# Substitutions in an antibody Fv against Orientia tsutsugamushi TPR repeat-containing protein 08

Target sequence: MNELGHNQEAIKNYDIAIKYKPDFAVAYHAKGNALKNLEKLLEAIENYDQAILYRPNYADHYNSKGIALNELGRHQEAMESYNLAIKYDSDNVYAYQLANELAKKIKKSNLRIITD

Starting Fv: VH: QVQLVQSGAEVKKPGASVKVSCKASGYSFSRSNFSWVRQAPGQGIEWMGWIVVHKGYTNYAQKVQGRVTMTTDRSTSTAYMDLRSLRSDDTAVYYCARAQQSSPDYEYDKEHKDVWGQGTTVTVSS VL: DVVMTQSPLSLPVTLGQPASISCRSSQSPEEFFLFHHVNWFQQRPGQSPRRLIYKTSDRASGVPDRFSGSGSGTDFTLKISRVEAEDVGFYYCMQRTLDQVTFGGGTKVEIK

Structure prediction before any mutation:
């Protein structure tokens, strides 16, 4: 369902939903996901930030934002986003998984620098 | 209402494998995260691992790493834990669990509520 | 790596009196993990565990207000302000790290 043409059509539908309900966090999050699938990472983050604005206590907004930040190489910001997901839902094992994988990536990069 | 129903008790010999099932009733299976724990007779609770259903990501307790595989079947809304190379100290009651999680669609579900399976007794004896 | 040490291991209590269970984590908060929380579980005889406390001090749904949790850093406490007969059973603390979950060894609460 997430082919390029389907993502573009989904964005149009989410824009309609947002027009009718400008504080609809679900629509911003879904639009962010579609934009991320189109590799428009900065636009995806803007939409995740809108979702967070209207519903700041839903952990998966922060997980999705962190994933997009990580893909941009903004690792410290991604970790902060995952920690916010954990703050709002300490049972969100997906957030722990995401943070753990990022921590390994950072640690591996730091080790390589040290040995050079 | 979410319920977790586990498979029945099993008796196994050392060296065998066991696969415990945990069937969820509820519509959020693909967005669920499941944890498995066990409790040996007269002992405390020991974490076995977790699985993130929609990504298939797993983390396993170090003590059972290499012997356990956790999987799901979305068509039957069932989580599985497969434990191989059984030993007598694997004798335990095995539980699956998930925490109730909020979502954009369930804004009014603000309370934390765990759902636990009833437990599956696995006995490993020669 | 993380060890959760509970004390006492056995706690005989008089009905209506307070009870207190301690849990100590062997690990300080990780460099990347800004929030360090403990959960408390109750297991009545013959039943599955149930969560009493999450995020160190928040009561789970349906848990009576006689249960309270507190603590920070590596030291955490579960208190029962007035023990009732239904409180008999085992109590476990639990902590998540980024990739592991560790339970304490348990505390048996029984009426003397």
């Amino acid at each position: 369902m997430n082919e390029l043409g389907h993502n573009q059509e989904a964005i149009k539908n989410y824009d309609i939903a947002i027009k009718y309900k400008p504080d609809f966090a679900v629509a911003y999050h879904a639009k962010g996901n579609a934009l991320k699938n189109l590799e428009k990472l900065l636009e995806a983050i803007e939409n995740y930030d809108q979702a967070i604005l209207y519903r700041p206590n839903y952990a998966d907004h922060y997980n999705s934002k962190g994933i997009a930040l990580n893909e941009l190489g903004r690792h410290q910001e991604a970790m902060e986003s995952y920690n916010l997901a954990i703050k709002y839902d300490s049972d969100n094992v997906y957030a722990y998984q995401l943070a753990n994988e990022l921590a390994k990536k950072i640690k591996k990069s730091n080790l390589r620098i040290i040995t050079d | 209402q979410v319920q977790l129903v586990q498979s029945g008790a099993e008796v196994k010999k050392p060296g065998a494998s066991v696969k415990v099932s945990c069937k969820a009733s509820g519509y959020s299976f693909s967005r669920s995260n499941f944890s498995w724990v066990r409790q040996a007779p007269g002992q405390g609770i020991e974490w076995m691992g977790w699985i993130v259903v929609h990504k298939g990501y797993t983390n396993y307790a170090q003590k059972v790493q290499g012997r356990v595989t956790m999987t799901t079947d979305r068509s039957t809304s069932t989580a599985y834990m497969d434990l191989r190379s059984l030993r007598s100290d694997d004798t335990a009651v095995y539980y699956c669990a998930r925490a109730q999680q909020s979502s954009p669609d369930y804004e009014y579900d603000k309370e934390h509520k765990d759902v636990w399976g009833q437990g599956t007794t696995v006995t490993v004896s020669s | 790596d993380v060890v959760m040490t509970q004390s006492p291991l056995s706690l005989p209590v008089t009905l209506g009196q307070p009870a207190s269970i301690s849990c100590r984590s062997s690990q300080s908060p990780e460099e990347f993990f800004l929030f360090h929380h403990v959960n408390w579980f109750q297991q009545r005889p013959g039943q599955s565990p149930r969560r009493l406390i999450y995020k160190t001090s928040d009561r789970a749904s349906g848990v009576p207000d006689r249960f309270s949790g507190s603590g920070s850093g590596t030291d955490f406490t579960l208190k029962i302000s007035r023990v009732e007969a239904e409180d008999v059973g085992f109590y476990y603390c639990m902590q998540r790290t980024l990739d592991q979950v560790t339970f304490g060894g348990g505390t048996k609460v029984e009426i003397k």

The target was TPR repeat-containing protein 08 from Orientia tsutsugamushi, or possibly one domain of it. All structures and effects described here were predicted, and none came from a binding measurement. Antibody residues carry HC (heavy chain) or LC (light chain) and are numbered sequentially along each chain. Residues without a prefix belong to the target.

The site was largely helical. In the starting model, CDR-H2 covered V93, Y94, Y96 and Q97, while CDR-L1 lay across M79, N83, I86 and K87. LC R51 and LC R96 formed salt bridges with the loop residue D91, CDR-L3 rested against N100, and CDR-H3 reached V26, R55 and Y58. Each variant was built on and compared with the current lead, the best design so far.

## HC S102P

Variant HC S102P behaved in the prediction as a binder roughly equivalent to the starting design. The CDR-H3 serine had only grazed Y58, whereas proline packed against it. Proline's ring suits an aromatic face, but this contact apparently added little, and the substitution was not kept.

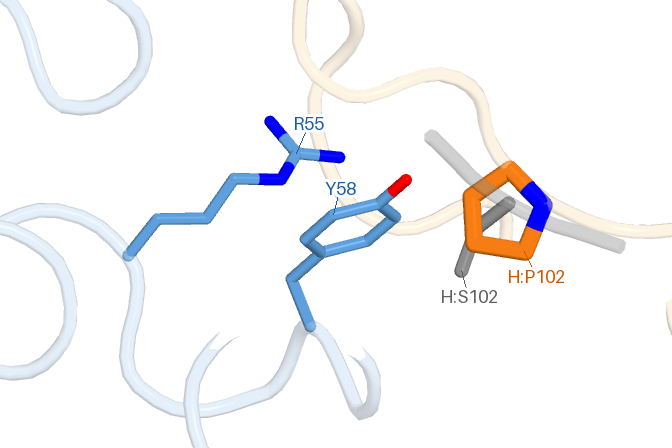
HC S102P near target R55 and Y58, with the old side chain in gray, the new one in orange and target residues in blue. In every panel, a dashed line is a polar contact in that particular model; only those that persist from model to model count as bonds in the text.

## HC S103D and LC L98K

With HC S103D and LC L98K adopted, the target was expected to be held more weakly. HC S103 in CDR-H3 had made a backbone hydrogen bond to R55, but aspartate lost it and merely brushed Y58. In CDR-L3, leucine's packing against N100 gave way to a faint lysine contact with Y96. HC V52 also came off V93. Neither new charge found a partner, and either substitution could have caused the decline.

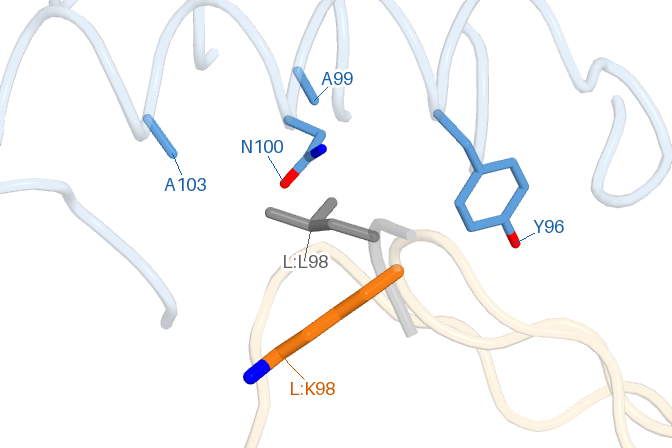
LC L98K with target Y96, A99, N100 and A103.

## HC H112R

Swapping in HC H112R left predicted binding about where it was. This CDR-H3 histidine had no stable target contact, while the longer arginine formed a salt bridge with D89, and LC F32 gained packing against K107. However, HC H54 left Y94 and HC N59 lost its hydrogen bond to Q97. The gains and losses may have cancelled, and histidine was retained.

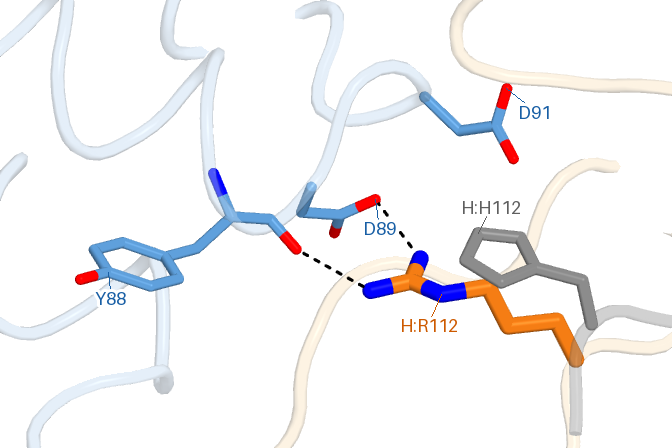
HC H112R beside target Y88, D89 and D91.

## HC S103R and LC T97K

As for HC S103R with LC T97K, this variant was predicted to bind more loosely. Arginine preserved the backbone hydrogen bond to R55, an interaction that needs no particular side chain. The CDR-L3 threonine had only skimmed Y96, and lysine made no lasting contact. Meanwhile LC L34 lost its backbone hydrogen bond to N83, which may have mattered, although the effects of the two substitutions could not be separated.

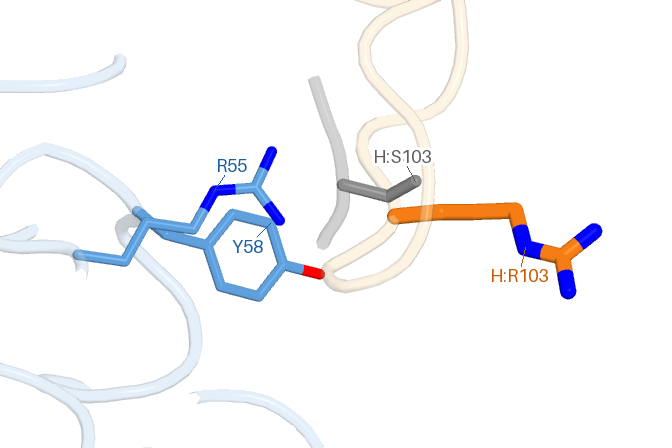
HC S103R with target R55 and Y58.

## LC L98Y

On this prediction, LC L98Y made binding weaker. Leucine had packed against N100, whereas tyrosine spread across M79, A99 and N100 and hydrogen-bonded to N83. HC E107 also gained a backbone hydrogen bond to R55.

Yet LC F32 lost its packing on M79, and both LC F32 and LC L34 lost their backbone hydrogen bonds to N83. The tyrosine seemed to have taken over target residues that CDR-L1 already served well. A new contact is worth judging against whatever it displaces.

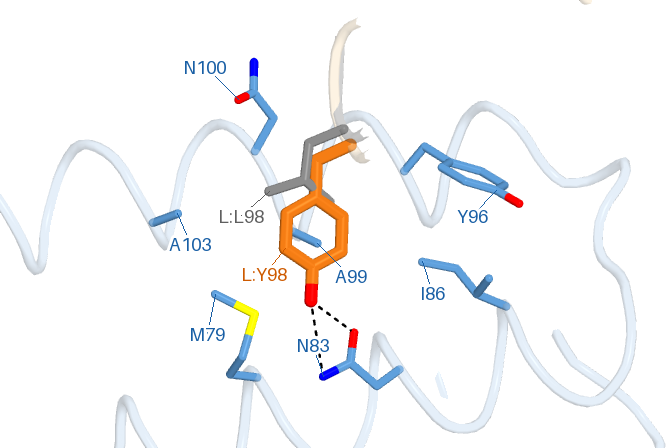
LC L98Y among target M79, N83, I86, Y96, A99, N100 and A103.

## HC Y57F and LC L98R

The variant carrying HC Y57F and LC L98R behaved as a compromised binder in the model. Phenylalanine kept the CDR-H2 tyrosine's packing against Y94 and Q97, and arginine still lay against N100. The losses came elsewhere in CDR-H2: HC V52 left V93, HC H54 left Y94, and HC N59 no longer hydrogen-bonded to Q97. The contacts did not reveal which substitution was responsible.

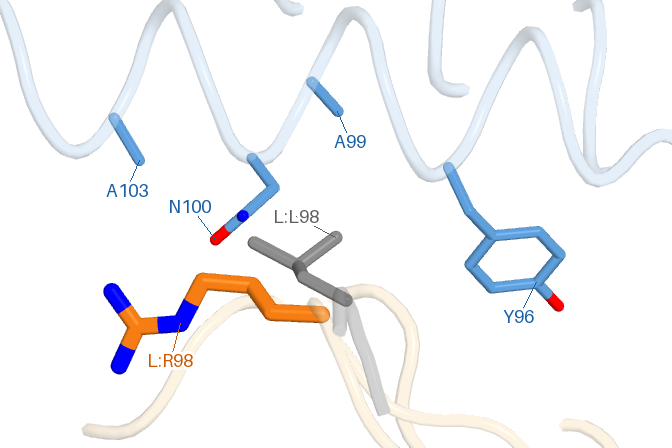
LC L98R near target Y96, A99, N100 and A103.

## LC F35E and LC T97M

Had LC F35E and LC T97M been adopted, the predicted hold on the target would have been weaker. The CDR-L1 phenylalanine had packed against N83 and K87. Glutamate might have paired with that lysine, but it made no stable contact. Methionine, like threonine, only grazed Y96.

HC W50 also lost its packing on Y96, and the hydrogen bonds from HC N59 to Q97 and LC L34 to N83 disappeared. Removing the aromatic ring was a plausible cause, though it was not tested alone.

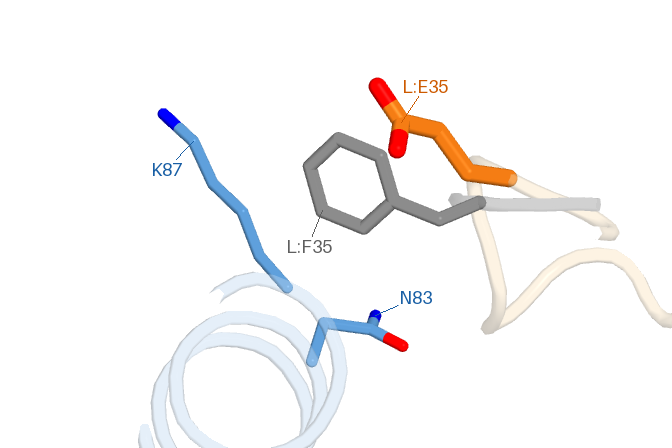
LC F35E beside target N83 and K87.

## HC P104A

With HC P104A swapped in, the Fv was predicted to bind much like the current lead. The CDR-H3 proline had packed against V26 and Y58, and the smaller alanine held on to neither. That packing therefore appeared to contribute little, but removing it offered no advantage, so proline stayed.

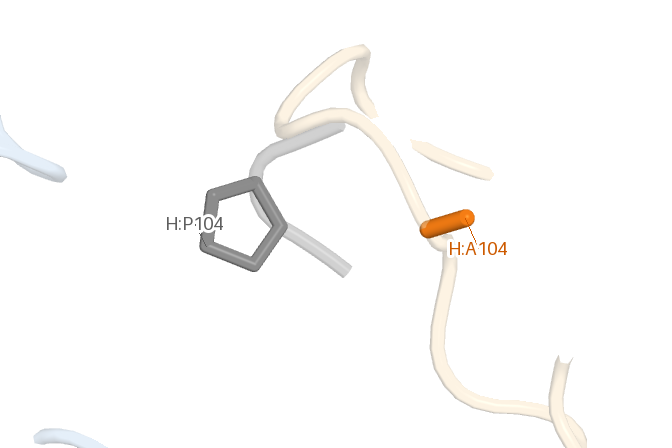
HC P104A, with the old binder laid onto the new pose and no target residue close enough to be drawn.

## LC F33L

In the case of LC F33L, the Fv was predicted to bind the target more tightly. Both phenylalanine and leucine packed against I86 and Y96, so this CDR-L1 position kept its hydrophobic partners. The visible gain was next door, where LC F32 now reached K107.

The smaller, branched side chain may have let the loop settle more comfortably. The K107 contact alone was an incomplete explanation, since it had also appeared with HC H112R without a net benefit. This variant became the current lead.

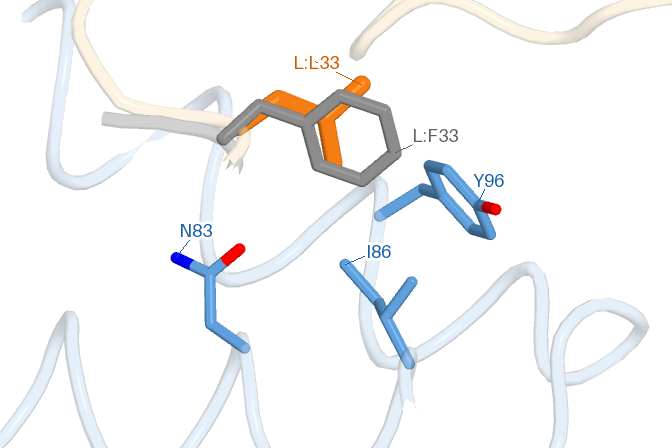
LC F33L with target N83, I86 and Y96.

## HC S103Y and LC T97I

By this prediction, HC S103Y with LC T97I made binding far weaker. In the current lead, HC S103 only brushed Y58, and tyrosine turned this into real packing. Isoleucine lost threonine's marginal contact with Y96.

Elsewhere, LC F32 gave up I106 and K107 and gained A99, LC K55 picked up S90, and HC W50 came off Y96. The pattern suggested a shifted pose that sacrificed useful hydrophobic packing, although neither substitution could be singled out.

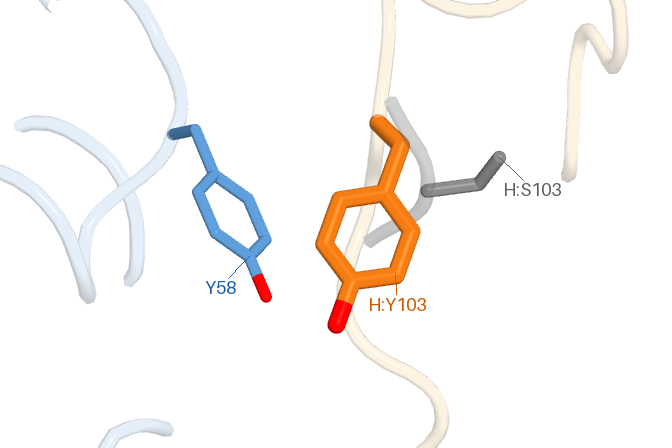
HC S103Y near target Y58, with the old binder laid onto the new pose.

## HC D105W and LC H37F

The variant with HC D105W and LC H37F behaved as an improved binder in the prediction. The CDR-H3 aspartate had made only glancing contact with R55, whereas tryptophan packed against F24 and V26, a nonpolar patch suited to its broad ring. In CDR-L1, histidine had rested against S90, and phenylalanine kept that contact while adding K87. The hydrocarbon stretch of a lysine can make a good partner for an aromatic ring.

Both substitutions added packing without costing contacts elsewhere, though their separate shares were unknown. Both were carried forward, alongside LC F33L, in the new current lead.

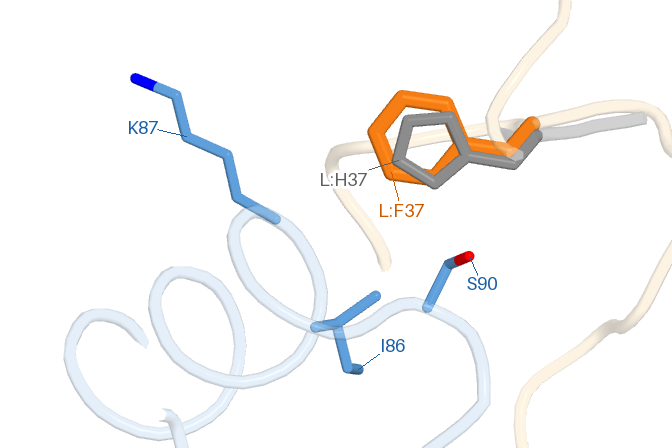
LC H37F with target I86, K87 and S90.

## HC P104L and HC Y106D

Adopting HC P104L and HC Y106D was expected to leave the target held about equally tightly. In the current lead, proline packed against Y58 and made a backbone hydrogen bond to R55. Leucine kept both, added packing against V26 and H29, and formed a backbone hydrogen bond to Y58. Aspartate preserved the backbone hydrogen bond from HC Y106 to R55.

However, the intervening HC W105 lost F24, which may have offset the gains. As with alanine, the side chain at HC 104 seemed to matter little. Neither substitution was kept.

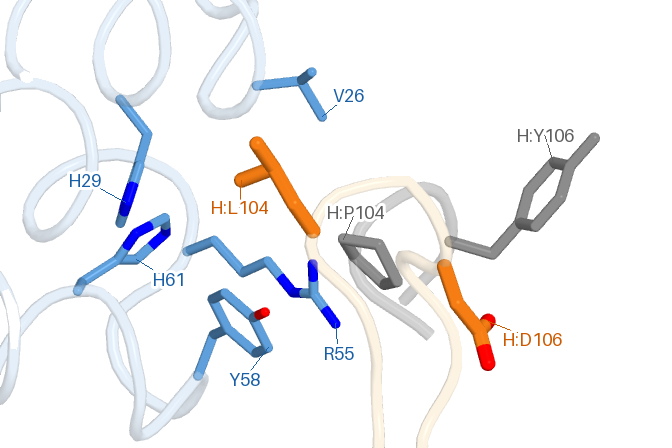
HC P104L and HC Y106D near target V26, H29, R55, Y58 and H61.

## HC Y57L

Swapping in HC Y57L gave an Fv predicted to bind about as well as the current lead. Leucine packed against Y94 and Q97 just as tyrosine had, suggesting that this position needed nonpolar bulk more than a ring or hydroxyl. LC F37 gained I86, while HC H54 lost Y94. With no clear benefit, tyrosine remained.

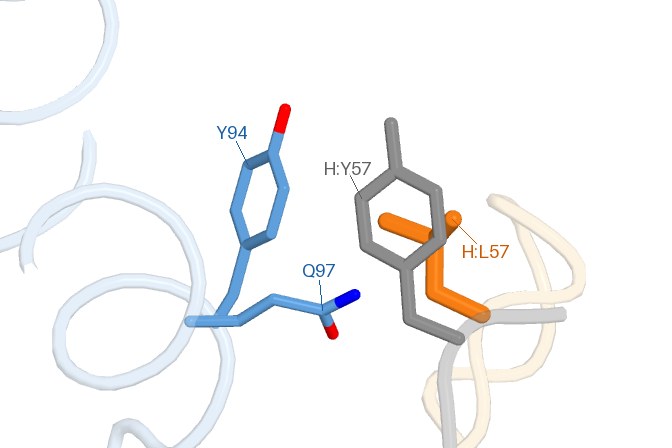
HC Y57L beside target Y94 and Q97.

## HC S102T and LC D99F

Regarding HC S102T with LC D99F, the model indicated looser binding. HC S102 packed against Y58 in the current lead, but threonine only skimmed Y58 and D89. In CDR-L3, phenylalanine kept aspartate's contact with N100 and added K104.

HC V52 lost V93, while a potentially repulsive approach between HC D114 and D91 disappeared. These mixed changes did not clearly explain the outcome, and the pair was dropped.

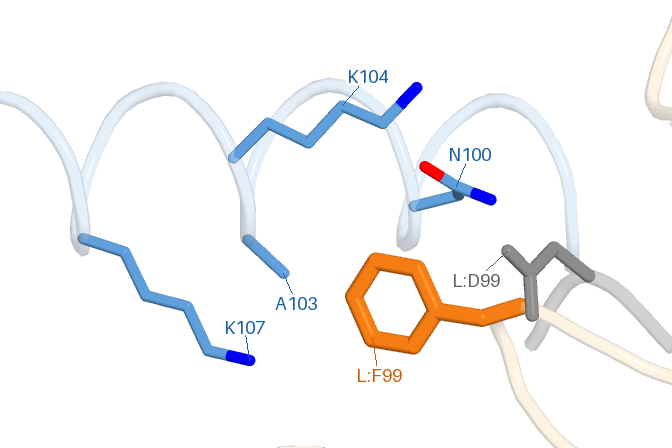
LC D99F with target N100, A103, K104 and K107.

## LC F37D

On this prediction, LC F37D made binding weaker. Phenylalanine had packed against K87 and S90, whereas aspartate barely reached S90 and formed no salt bridge with the lysine. LC D99 also lost N100. This single substitution suggested that ring packing served the position better than a short acidic side chain, although it did not show how much LC H37F had gained over histidine.

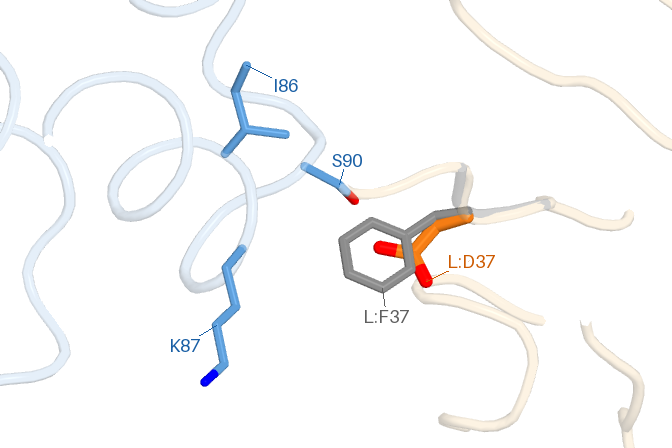
LC F37D near target I86, K87 and S90.

## The overall best design

Final Fv: VH: QVQLVQSGAEVKKPGASVKVSCKASGYSFSRSNFSWVRQAPGQGIEWMGWIVVHKGYTNYAQKVQGRVTMTTDRSTSTAYMDLRSLRSDDTAVYYCARAQQSSPWYEYDKEHKDVWGQGTTVTVSS VL: DVVMTQSPLSLPVTLGQPASISCRSSQSPEEFLLFHFVNWFQQRPGQSPRRLIYKTSDRASGVPDRFSGSGSGTDFTLKISRVEAEDVGFYYCMQRTLDQVTFGGGTKVEIK

The best design combined LC F33L, HC D105W and LC H37F. It was predicted to bind far better than the starting Fv, and its interface was modelled with confidence.

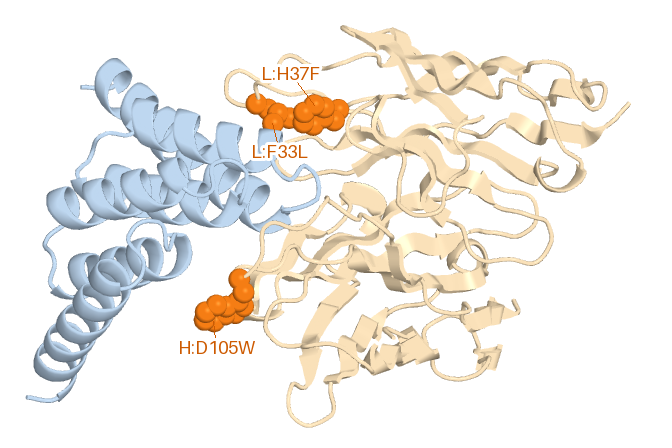
The whole final complex, with the target in pale blue, the binder in pale orange and the side chains that differ from the start as orange spheres.

## What the predictions favored for this target

The predictions favored nonpolar packing around a conserved set of polar contacts. In CDR-L1, that meant phenylalanine at LC 32 against M79, A103, I106 and K107, leucine at LC 33 against I86 and Y96, and aromatic rings at LC 35 and LC 37 beside K87. In CDR-H3, tryptophan at HC 105 covered F24 and V26, though it was introduced only together with LC H37F. HC W50 and HC V52 covered V93, while HC 57 accepted either tyrosine or leucine against Y94 and Q97.

The polar contacts to preserve were the CDR-L1 backbone hydrogen bonds to N83, the hydrogen bond from HC N59 to Q97, and the salt bridges from LC R51 and LC R96 to D91. The arginines were never varied, so their importance was inferred from structure alone.

The predictions argued against acidic replacements for the rings beside K87 and against longer or bulkier residues at LC 98. Every variant that altered HC S103 or LC T97 also fared worse, though always with a second substitution present. Added contacts tended to bring no predicted gain when established CDR-L1 or CDR-H2 contacts were lost along the way.